Mutating a minibinder against phosphopantetheine adenylyltransferase

The target is phosphopantetheine adenylyltransferase from a Chloroflexota bacterium.

Target sequence: MKMVVAMYPGRFDPVTNGHLDIVDRASKIFDHLIIGIAAGDVKTNLFSAEERAELFKKSTAQYDNISVEIFDGLTIDTARNLNVNVLIRGLRAVTDFTTEFDMALMNRDMEQEIESIFFITDLGNLFLSASRVRELASYGVNVDQYVPDIVSKELTKKFNS

Starting binder: MSEEEFKELVEYLKEKAKEKGKVPPVEITDEKGRPSLVLLVAPKDEELKEKLEKVKSYEELKKVLEEYYN

Computed backbone of the complex, before any changes:
Amino acid sequence: MKMVVAMYPGRFDPVTNGHLDIVDRASKIFDHLIIGIAAGDVKTNLFSAEERAELFKKSTAQYDNISVEIFDGLTIDTARNLNVNVLIRGLRAVTDFTTEFDMALMNRDMEQEIESIFFITDLGNLFLSASRVRELASYGVNVDQYVPDIVSKELTKKFNS
Amino acid sequence: MSEEEFKELVEYLKEKAKEKGKVPPVEITDEKGRPSLVLLVAPKDEELKEKLEKVKSYEELKKVLEEYYN
């Protein structure tokens, strides 16, 4: 029996409760969910790719069908190489939709067998972004309500070091 | 989110999908009773598209995808 494998790609700098809400939803639909950590430019990320992957792993340890992979290059190439059937995208705000939709169409044009599915997090997390969390933490604002405890502690360490 | 706020978001996304000439988003409720939106980008397979438009639960979505990929 062929497994249906999904991939949830992103920077996750860091993982937020909004991301984890989408993970919870997707984990119930797919046989396996790969979290794809986009390595990106080290200078533009607060956490290294390894730190982001570790935080995500610890934040999803309760799931038995999730793995975390760090990747470089095009998301669609990684998805093809990992035999992914479905790309998962999260929608935070309605203003993101057009951009996300256009990117999904481009990915579909490159790999016609890989479909994109968008999930919406709970409304309380809808306007939550990792960049907003990083900004709040940089000013010393408590972010416990927006991220897992381990992430909140690591954000504090990053800005106190 | 409230059911009313979710329905407003769904209607907005349906309009945007129409502007792109693509499959409208499908509303489903997750196992915790939370409203959830699944937007499926323009599958070329018309049978898959028609099945996805009728999905109302995570279990139905899973079955449709399993049938398609197996």
């Amino acid at each position: 029996m062929k497994m249906v494998v999904a991939m949830y790609p992103g920077r996750f700098d860091p993982v937020t409760n909004g991301h984890l809400d989408i993970v919870d939803r997707a984990s119930k639909i797919f046989d396996h969910l790969i979290i794809g950590i986009a390595a990106g430019d080290v200078k533009t990320n607060l956490f290294s790719a390894e730190e982001r992957a570790e935080l995500f792993k610890k934040s999803t340890a309760q799931y038995d069908n999730i793995s975390v992979e760090i990747f470089d290059g095009l998301t669609i190439d990684t998805a093809r190489n990992l035999n992914v059937n479905v790309l998962i995208r999260g929608l935070r705000a309605v203003t993101d939709f057009t951009t996300e939709f256009d990117m999904a169409l481009m990915n579909r044009d490159m790999e016609q067998e890989i479909e994109s599915i968008f999930f919406i997090t709970d409304l309380g997390n809808l306007f939550l972004s990792a960049s907003r969390v990083r900004e709040l933490a940089s000013y010393g604002v408590n972010v416990d309500q927006y991220v897992p405890d381990i992430v909140s502690k690591e954000l504090t360490k990053k800005f106190n070091s | 989110m409230s059911e009313e706020e979710f329905k407003e978001l769904v209607e907005y996304l349906k309009e945007k999908a129409k502007e792109k000439g693509k499959v409208p988003p499908v509303e489903i409720t997750d196992e915790k009773g939370r409203p959830s939106l699944v937007l499926l980008v323009a599958p070329k397979d018309e049978e898959l598209k028609e099945k996805l438009e009728k999905v109302k639960s995570y279990e139905e979505l899973k079955k449709v995808l399993e049938e398609y990929y197996n």

Every structure here, and the effect of every mutation, is predicted by computer rather than measured.

1. The first round makes L13M/A17P/L40M. In the binder's first helix, Leu13 rests on target Phe97 and Ala17 grazes it; Leu40, in the second strand, touches target Ile117. Predicted binding is about the same, so the starting binder remains the working design. Met13 adds target Leu91 and Ile120, and Met40 adds target Glu115. Proline's cost to the helix may offset these gains.

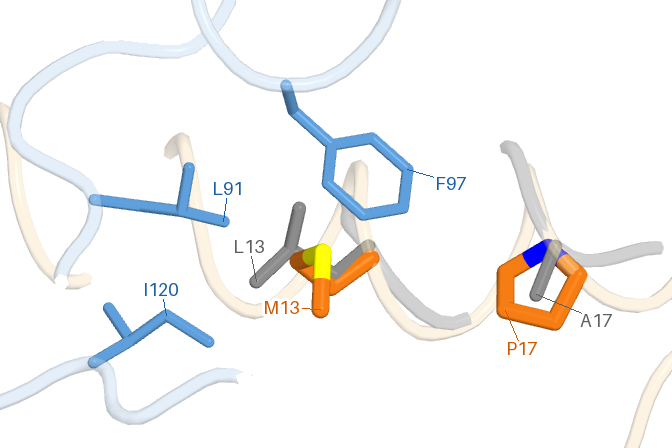
L13M/A17P near target Leu91, Phe97 and Ile120, with old side chains gray, new ones orange and target residues blue. Only one of the repeated predictions is pictured each time, with dashes for its possible hydrogen bonds; the description keeps to bonds found in a majority of the models.

2. L40D alone changes the strand residue lying against target Ile117. The variant is a poorer predicted binder and is dropped. It cannot be placed reliably, but a charge probably suits this nonpolar spot less than leucine or methionine does.

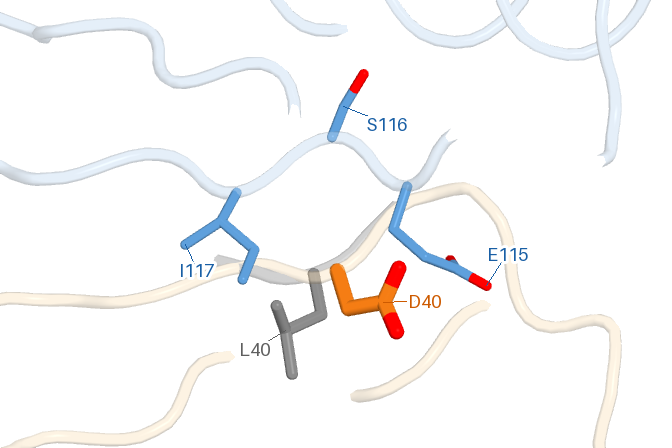
L40D with target Glu115, Ser116 and Ile117.

3. V41Q/Y69R alters loop residue Val41, which touches target Phe101, Ala104 and Leu105, and third-helix Tyr69, which touches target Val4 and hydrogen-bonds to the target backbone at Asn85 and Glu113. A poorer predicted binder results and is discarded. Its position is uncertain; either polar replacement could spoil hydrophobic packing.

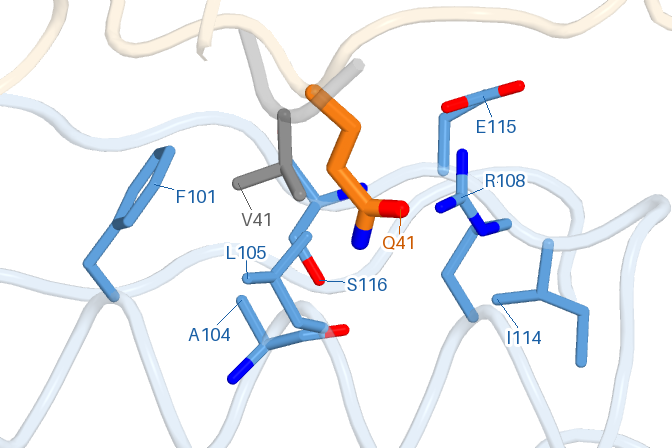
V41Q overlaid on the earlier pose, with target Phe101, Ala104, Leu105 and Arg108.

4. K20F replaces a first-helix lysine that lies on target Phe101 and forms a salt bridge with target Asp102. The variant is neither a better nor a poorer predicted binder, and is not kept. It docks differently, with Phe20 against target Lys28, so it says little about the original site.

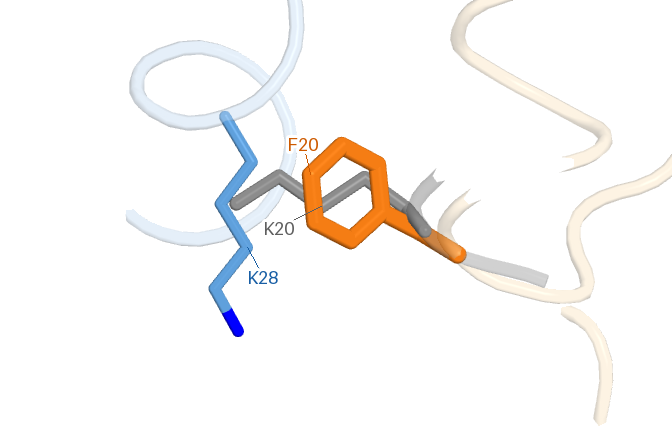
K20F and target Lys28, with the old binder overlaid on the new pose.

5. D30N neutralizes a first-strand aspartate paired with target Arg25. This gives a poorer predicted binder, and Asp30 stays. No dependable arrangement emerges, but asparagine is so close in shape that the lost charge is the likely cause.

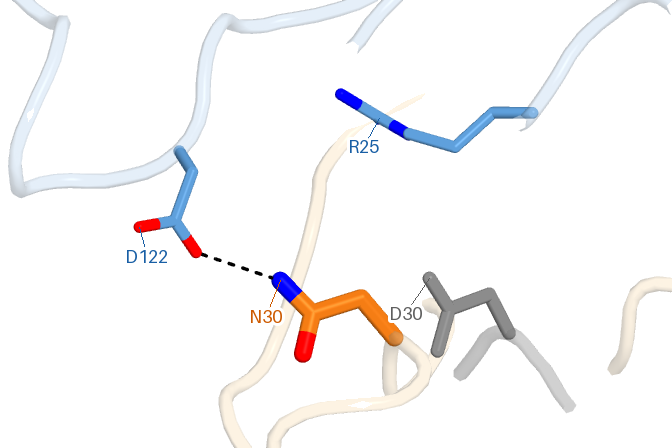
D30N with target Arg25 and Asp122.

6. D30L/K44Q changes the same partner of target Arg25, along with loop residue Lys44, which touches target Arg108 and hydrogen-bonds to target Gln112. The pair makes a poorer predicted binder and is set aside. Its contacts are uncertain. Losing the salt bridge would fit round 5, though K44Q may contribute.

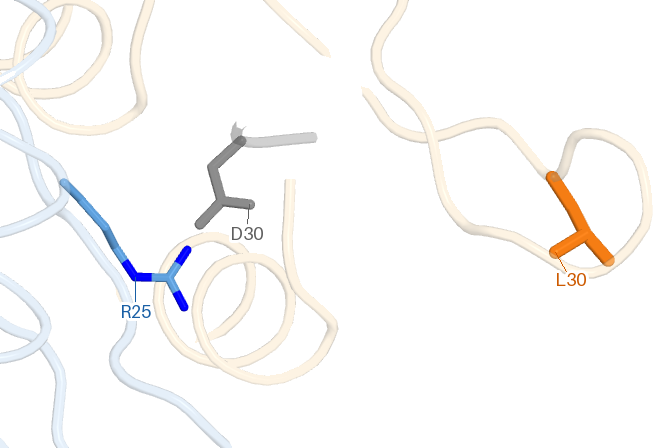
D30L overlaid on the earlier pose, with target Arg25.

7. Next comes K22N/S36W/Y69F. Loop residue Lys22 touches target Phe101 and Leu105, second-strand Ser36 hydrogen-bonds to target Arg25, and Tyr69 sits against target Val4 and Asn85. The variant is a far better predicted binder and becomes the working design. Asn22 retains only target Phe101, while Trp36 covers target Arg25 and Phe119. Phe69 gives up tyrosine's hydrogen bonds but adds target Val86 and Glu115, and binder Val41 gains a backbone hydrogen bond with target Ser116. Broader aromatic packing and longer strand pairing plausibly help, though no single mutation can be credited.

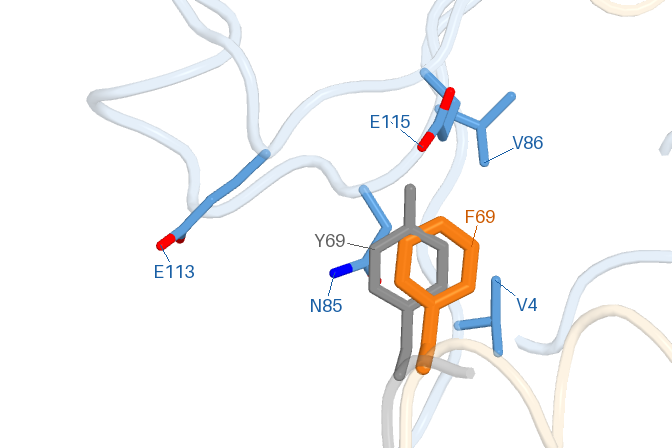
Y69F with target Val4, Asn85, Val86, Glu113 and Glu115.

8. Y58V shrinks a third-helix residue lying against target Arg25, Lys28 and Ile29. It yields a better predicted binder and is carried forward. Val58 only brushes the latter two; elsewhere, binder Leu9 reaches target Leu126 and binder Arg34 pairs with target Asp24. The local contacts do not explain the gain, although removing the ring may let the binder settle differently.

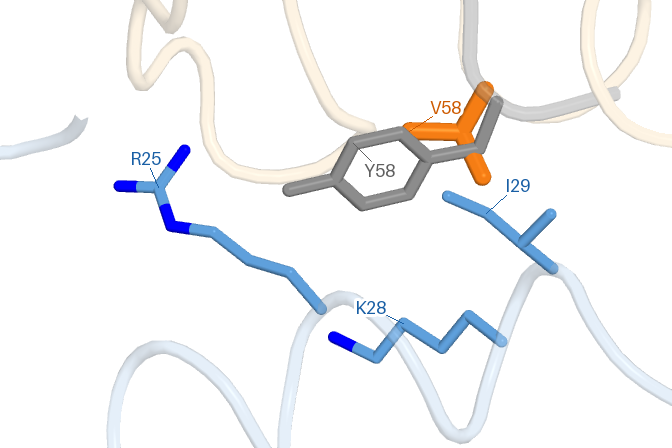
Y58V with target Arg25, Lys28 and Ile29.

9. M1L/P43A/F69M changes the binder's terminal Met1, on target Leu123; loop residue Pro43, which grazes target Arg108 and Glu115; and Phe69, among target Val4, Asn85, Val86 and Glu115. The result, a much poorer predicted binder, is rejected. Leu1 adds target Leu126, Ala43 only skims target Arg108, and Met69 loses target Val4 and Asn85. Losing the aromatic ring or proline's rigidity could be responsible.

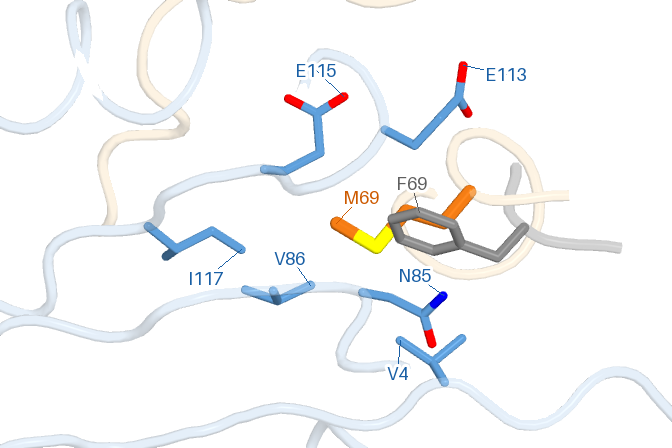
F69M with target Val4, Asn85, Val86 and Glu115.

10. V58E/K62R changes two third-helix neighbors: Val58, in light contact with target Lys28 and Ile29, and Lys62, resting on that same Ile29. This is a far better predicted binder and the new working design. Glu58 forms a salt bridge with target Arg25, while Arg62 keeps its packing and forms another with target Asp31. Binder Tyr12 and Leu13 also reach target Ala93, although binder Arg34 loses two salt bridges. The matched charges probably anchor the third helix on both sides of target Ile29.

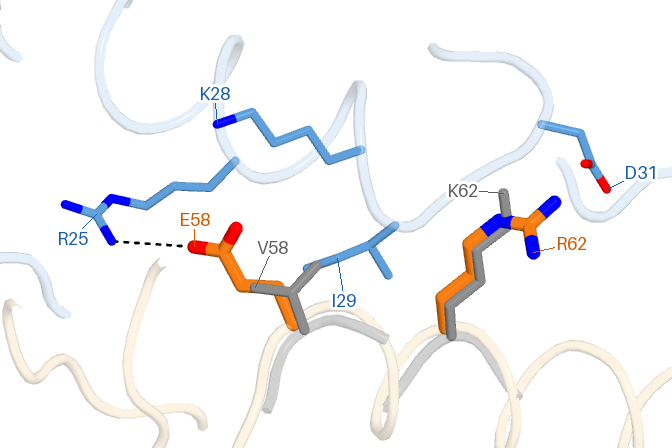
V58E/K62R with target Arg25, Lys28, Ile29 and Asp31.

11. W36E/L40V/E66W replaces Trp36, now spanning target Arg25, Ile29, Phe119 and Thr121; Leu40, on target Ile117; and third-helix Glu66, beside target Met1 and Asp31. The variant is a poorer predicted binder and is dropped. Val40 keeps its contact and Trp66 adds target Val4, but Glu36 retains only target Arg25, which loses its bridge to binder Asp30. Removing tryptophan's broad face at position 36 is a plausible cost.

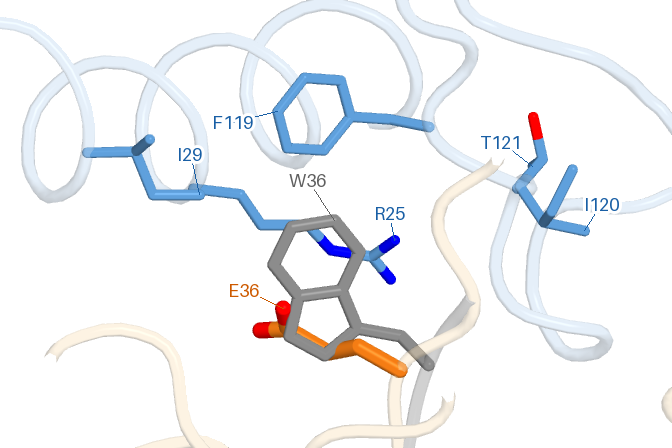
W36E with target Arg25, Ile29, Phe119 and Thr121.

12. V41L/F69N enlarges Val41, enclosed by target Phe101, Ala104, Ser116 and Phe118, and removes the ring touching target Val4 and Val86. A far poorer predicted binder results, leaving the working design unchanged. With no trustworthy placement, crowding at position 41 and lost nonpolar contact at 69 are only conjectures.

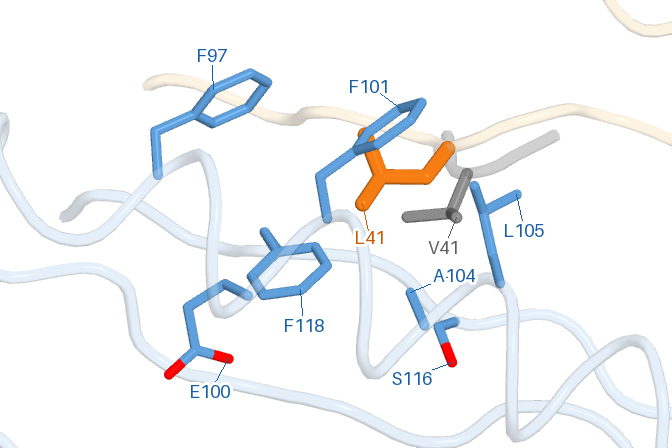
V41L with target Phe101, Ala104, Ser116 and Phe118.

13. R62N removes the arginine that lies on target Ile29 and pairs with target Asp31. This mutation alone makes a much poorer predicted binder, so Arg62 stays. Asn62 keeps the packing but not the salt bridge, and binder Asp30 also loses its bridge to target Arg25. Since lysine made no bridge here either, arginine's reach and charged head probably both matter.

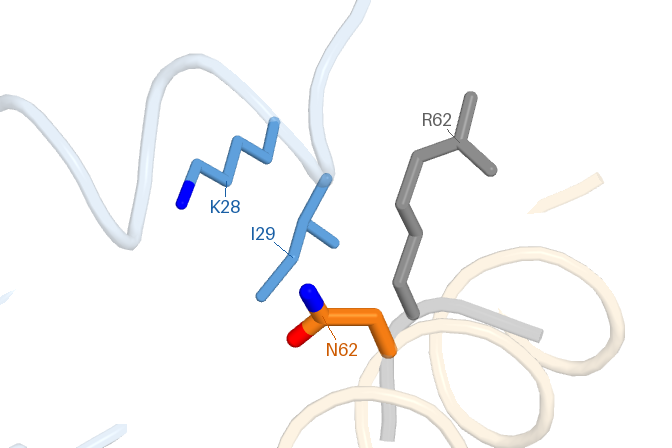
R62N with target Lys28 and Ile29, the old binder overlaid on the new pose.

14. K32N/K44N swaps two loop lysines: Lys32 has no lasting target contact, and Lys44 just reaches target Arg108. The variant is a poorer predicted binder and is not retained. Neither asparagine holds a contact, and binder Tyr12 and Leu13 leave target Ala93. The mutated sites offer no clear explanation.

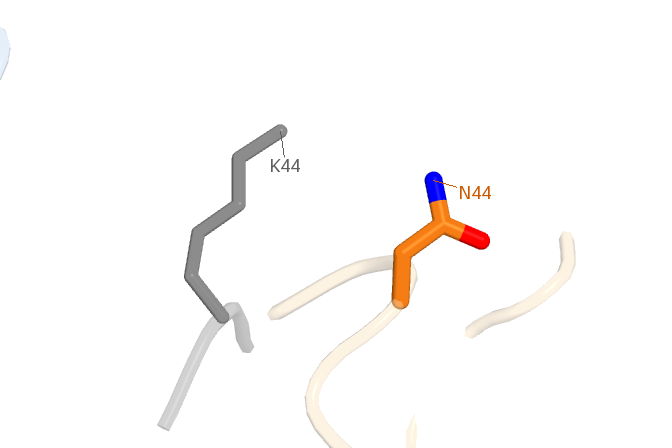
K44N, the old binder overlaid on the new pose, with no target residue near enough to draw.

15. D30E/L37R lengthens the acidic partner of target Arg25 and replaces second-strand Leu37, which meets target Ile120 through both side chain and backbone. This produces a far poorer predicted binder, which is discarded. It docks in another way, with Glu30 unengaged and Arg37 beside target Arg108, bridging to target Glu115. A charge at the nonpolar Leu37 site may disrupt strand pairing, though D30E could share the blame.

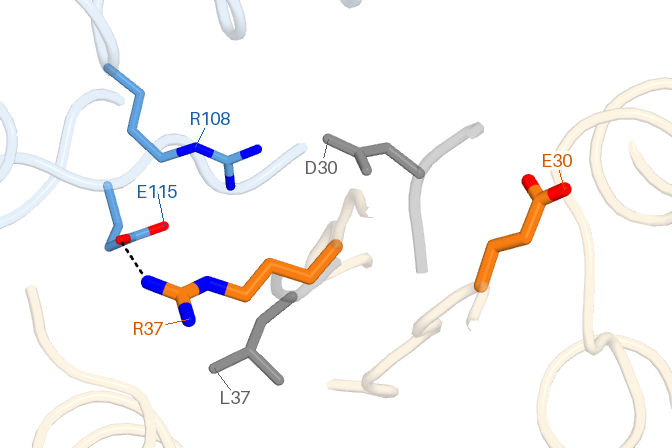
D30E/L37R with target Arg108 and Glu115, the old binder overlaid on the new pose.

16. M1F/L48M/F69L changes binder Met1, now on target Asp122 and Leu126; second-helix Leu48, which grazes target Glu115; and Phe69, at the patch around target Val4. It gives a poorer predicted binder and is set aside. Phe1 touches target Thr121, Asp122 and Asn125, while Met48 has no stable partner. Leu69 loses target Val4 and Asn85, as methionine did, again suggesting that a ring fills this site better.

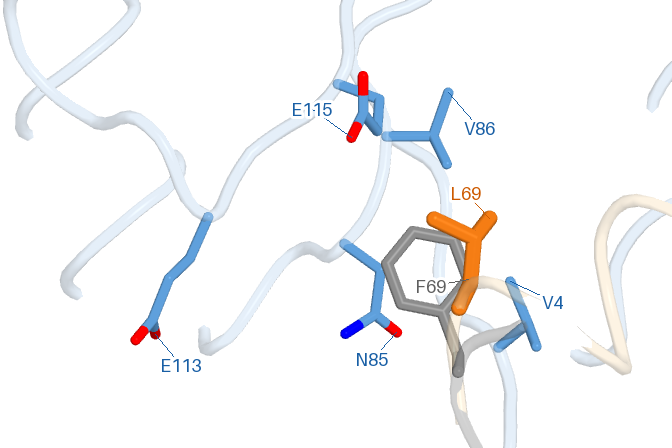
F69L with target Val4, Asn85, Val86, Glu113 and Glu115.

The best design is that of round 10. It carries K22N/S36W/Y58E/K62R/Y69F and is a far better predicted binder than the start.

Final binder: MSEEEFKELVEYLKEKAKEKGNVPPVEITDEKGRPWLVLLVAPKDEELKEKLEKVKSEEELRKVLEEYFN

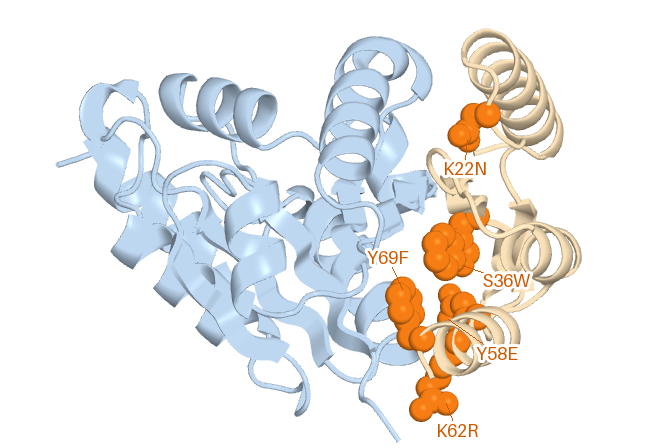
The final complex, with the target pale blue, the binder pale orange and side chains that differ from the start as orange spheres.

The predictions favor a nonpolar binder segment at positions 37 to 41, whose backbone pairs with target Ser116, Phe118 and Ile120. Leucine suits 37 and 40, and valine suits 41. Nearby, the binder's first helix covers target Ala93, Val94, Phe97 and Phe101. Aromatic rings appear to suit two other sites, with Trp36 over target Arg25 and Phe119, and Phe69 against target Val4 and Val86, although neither was tested alone.

The predictions also favor complementary charges: binder Asp30 and Glu58 toward target Arg25, and binder Arg62 toward target Asp31. Single mutations argue against aspartate at 40, asparagine at 30 or 62, and tyrosine at 58. Combined mutations warn, less firmly, against a charge at 36 or 37, a larger side chain at 41, and losing the ring at 69.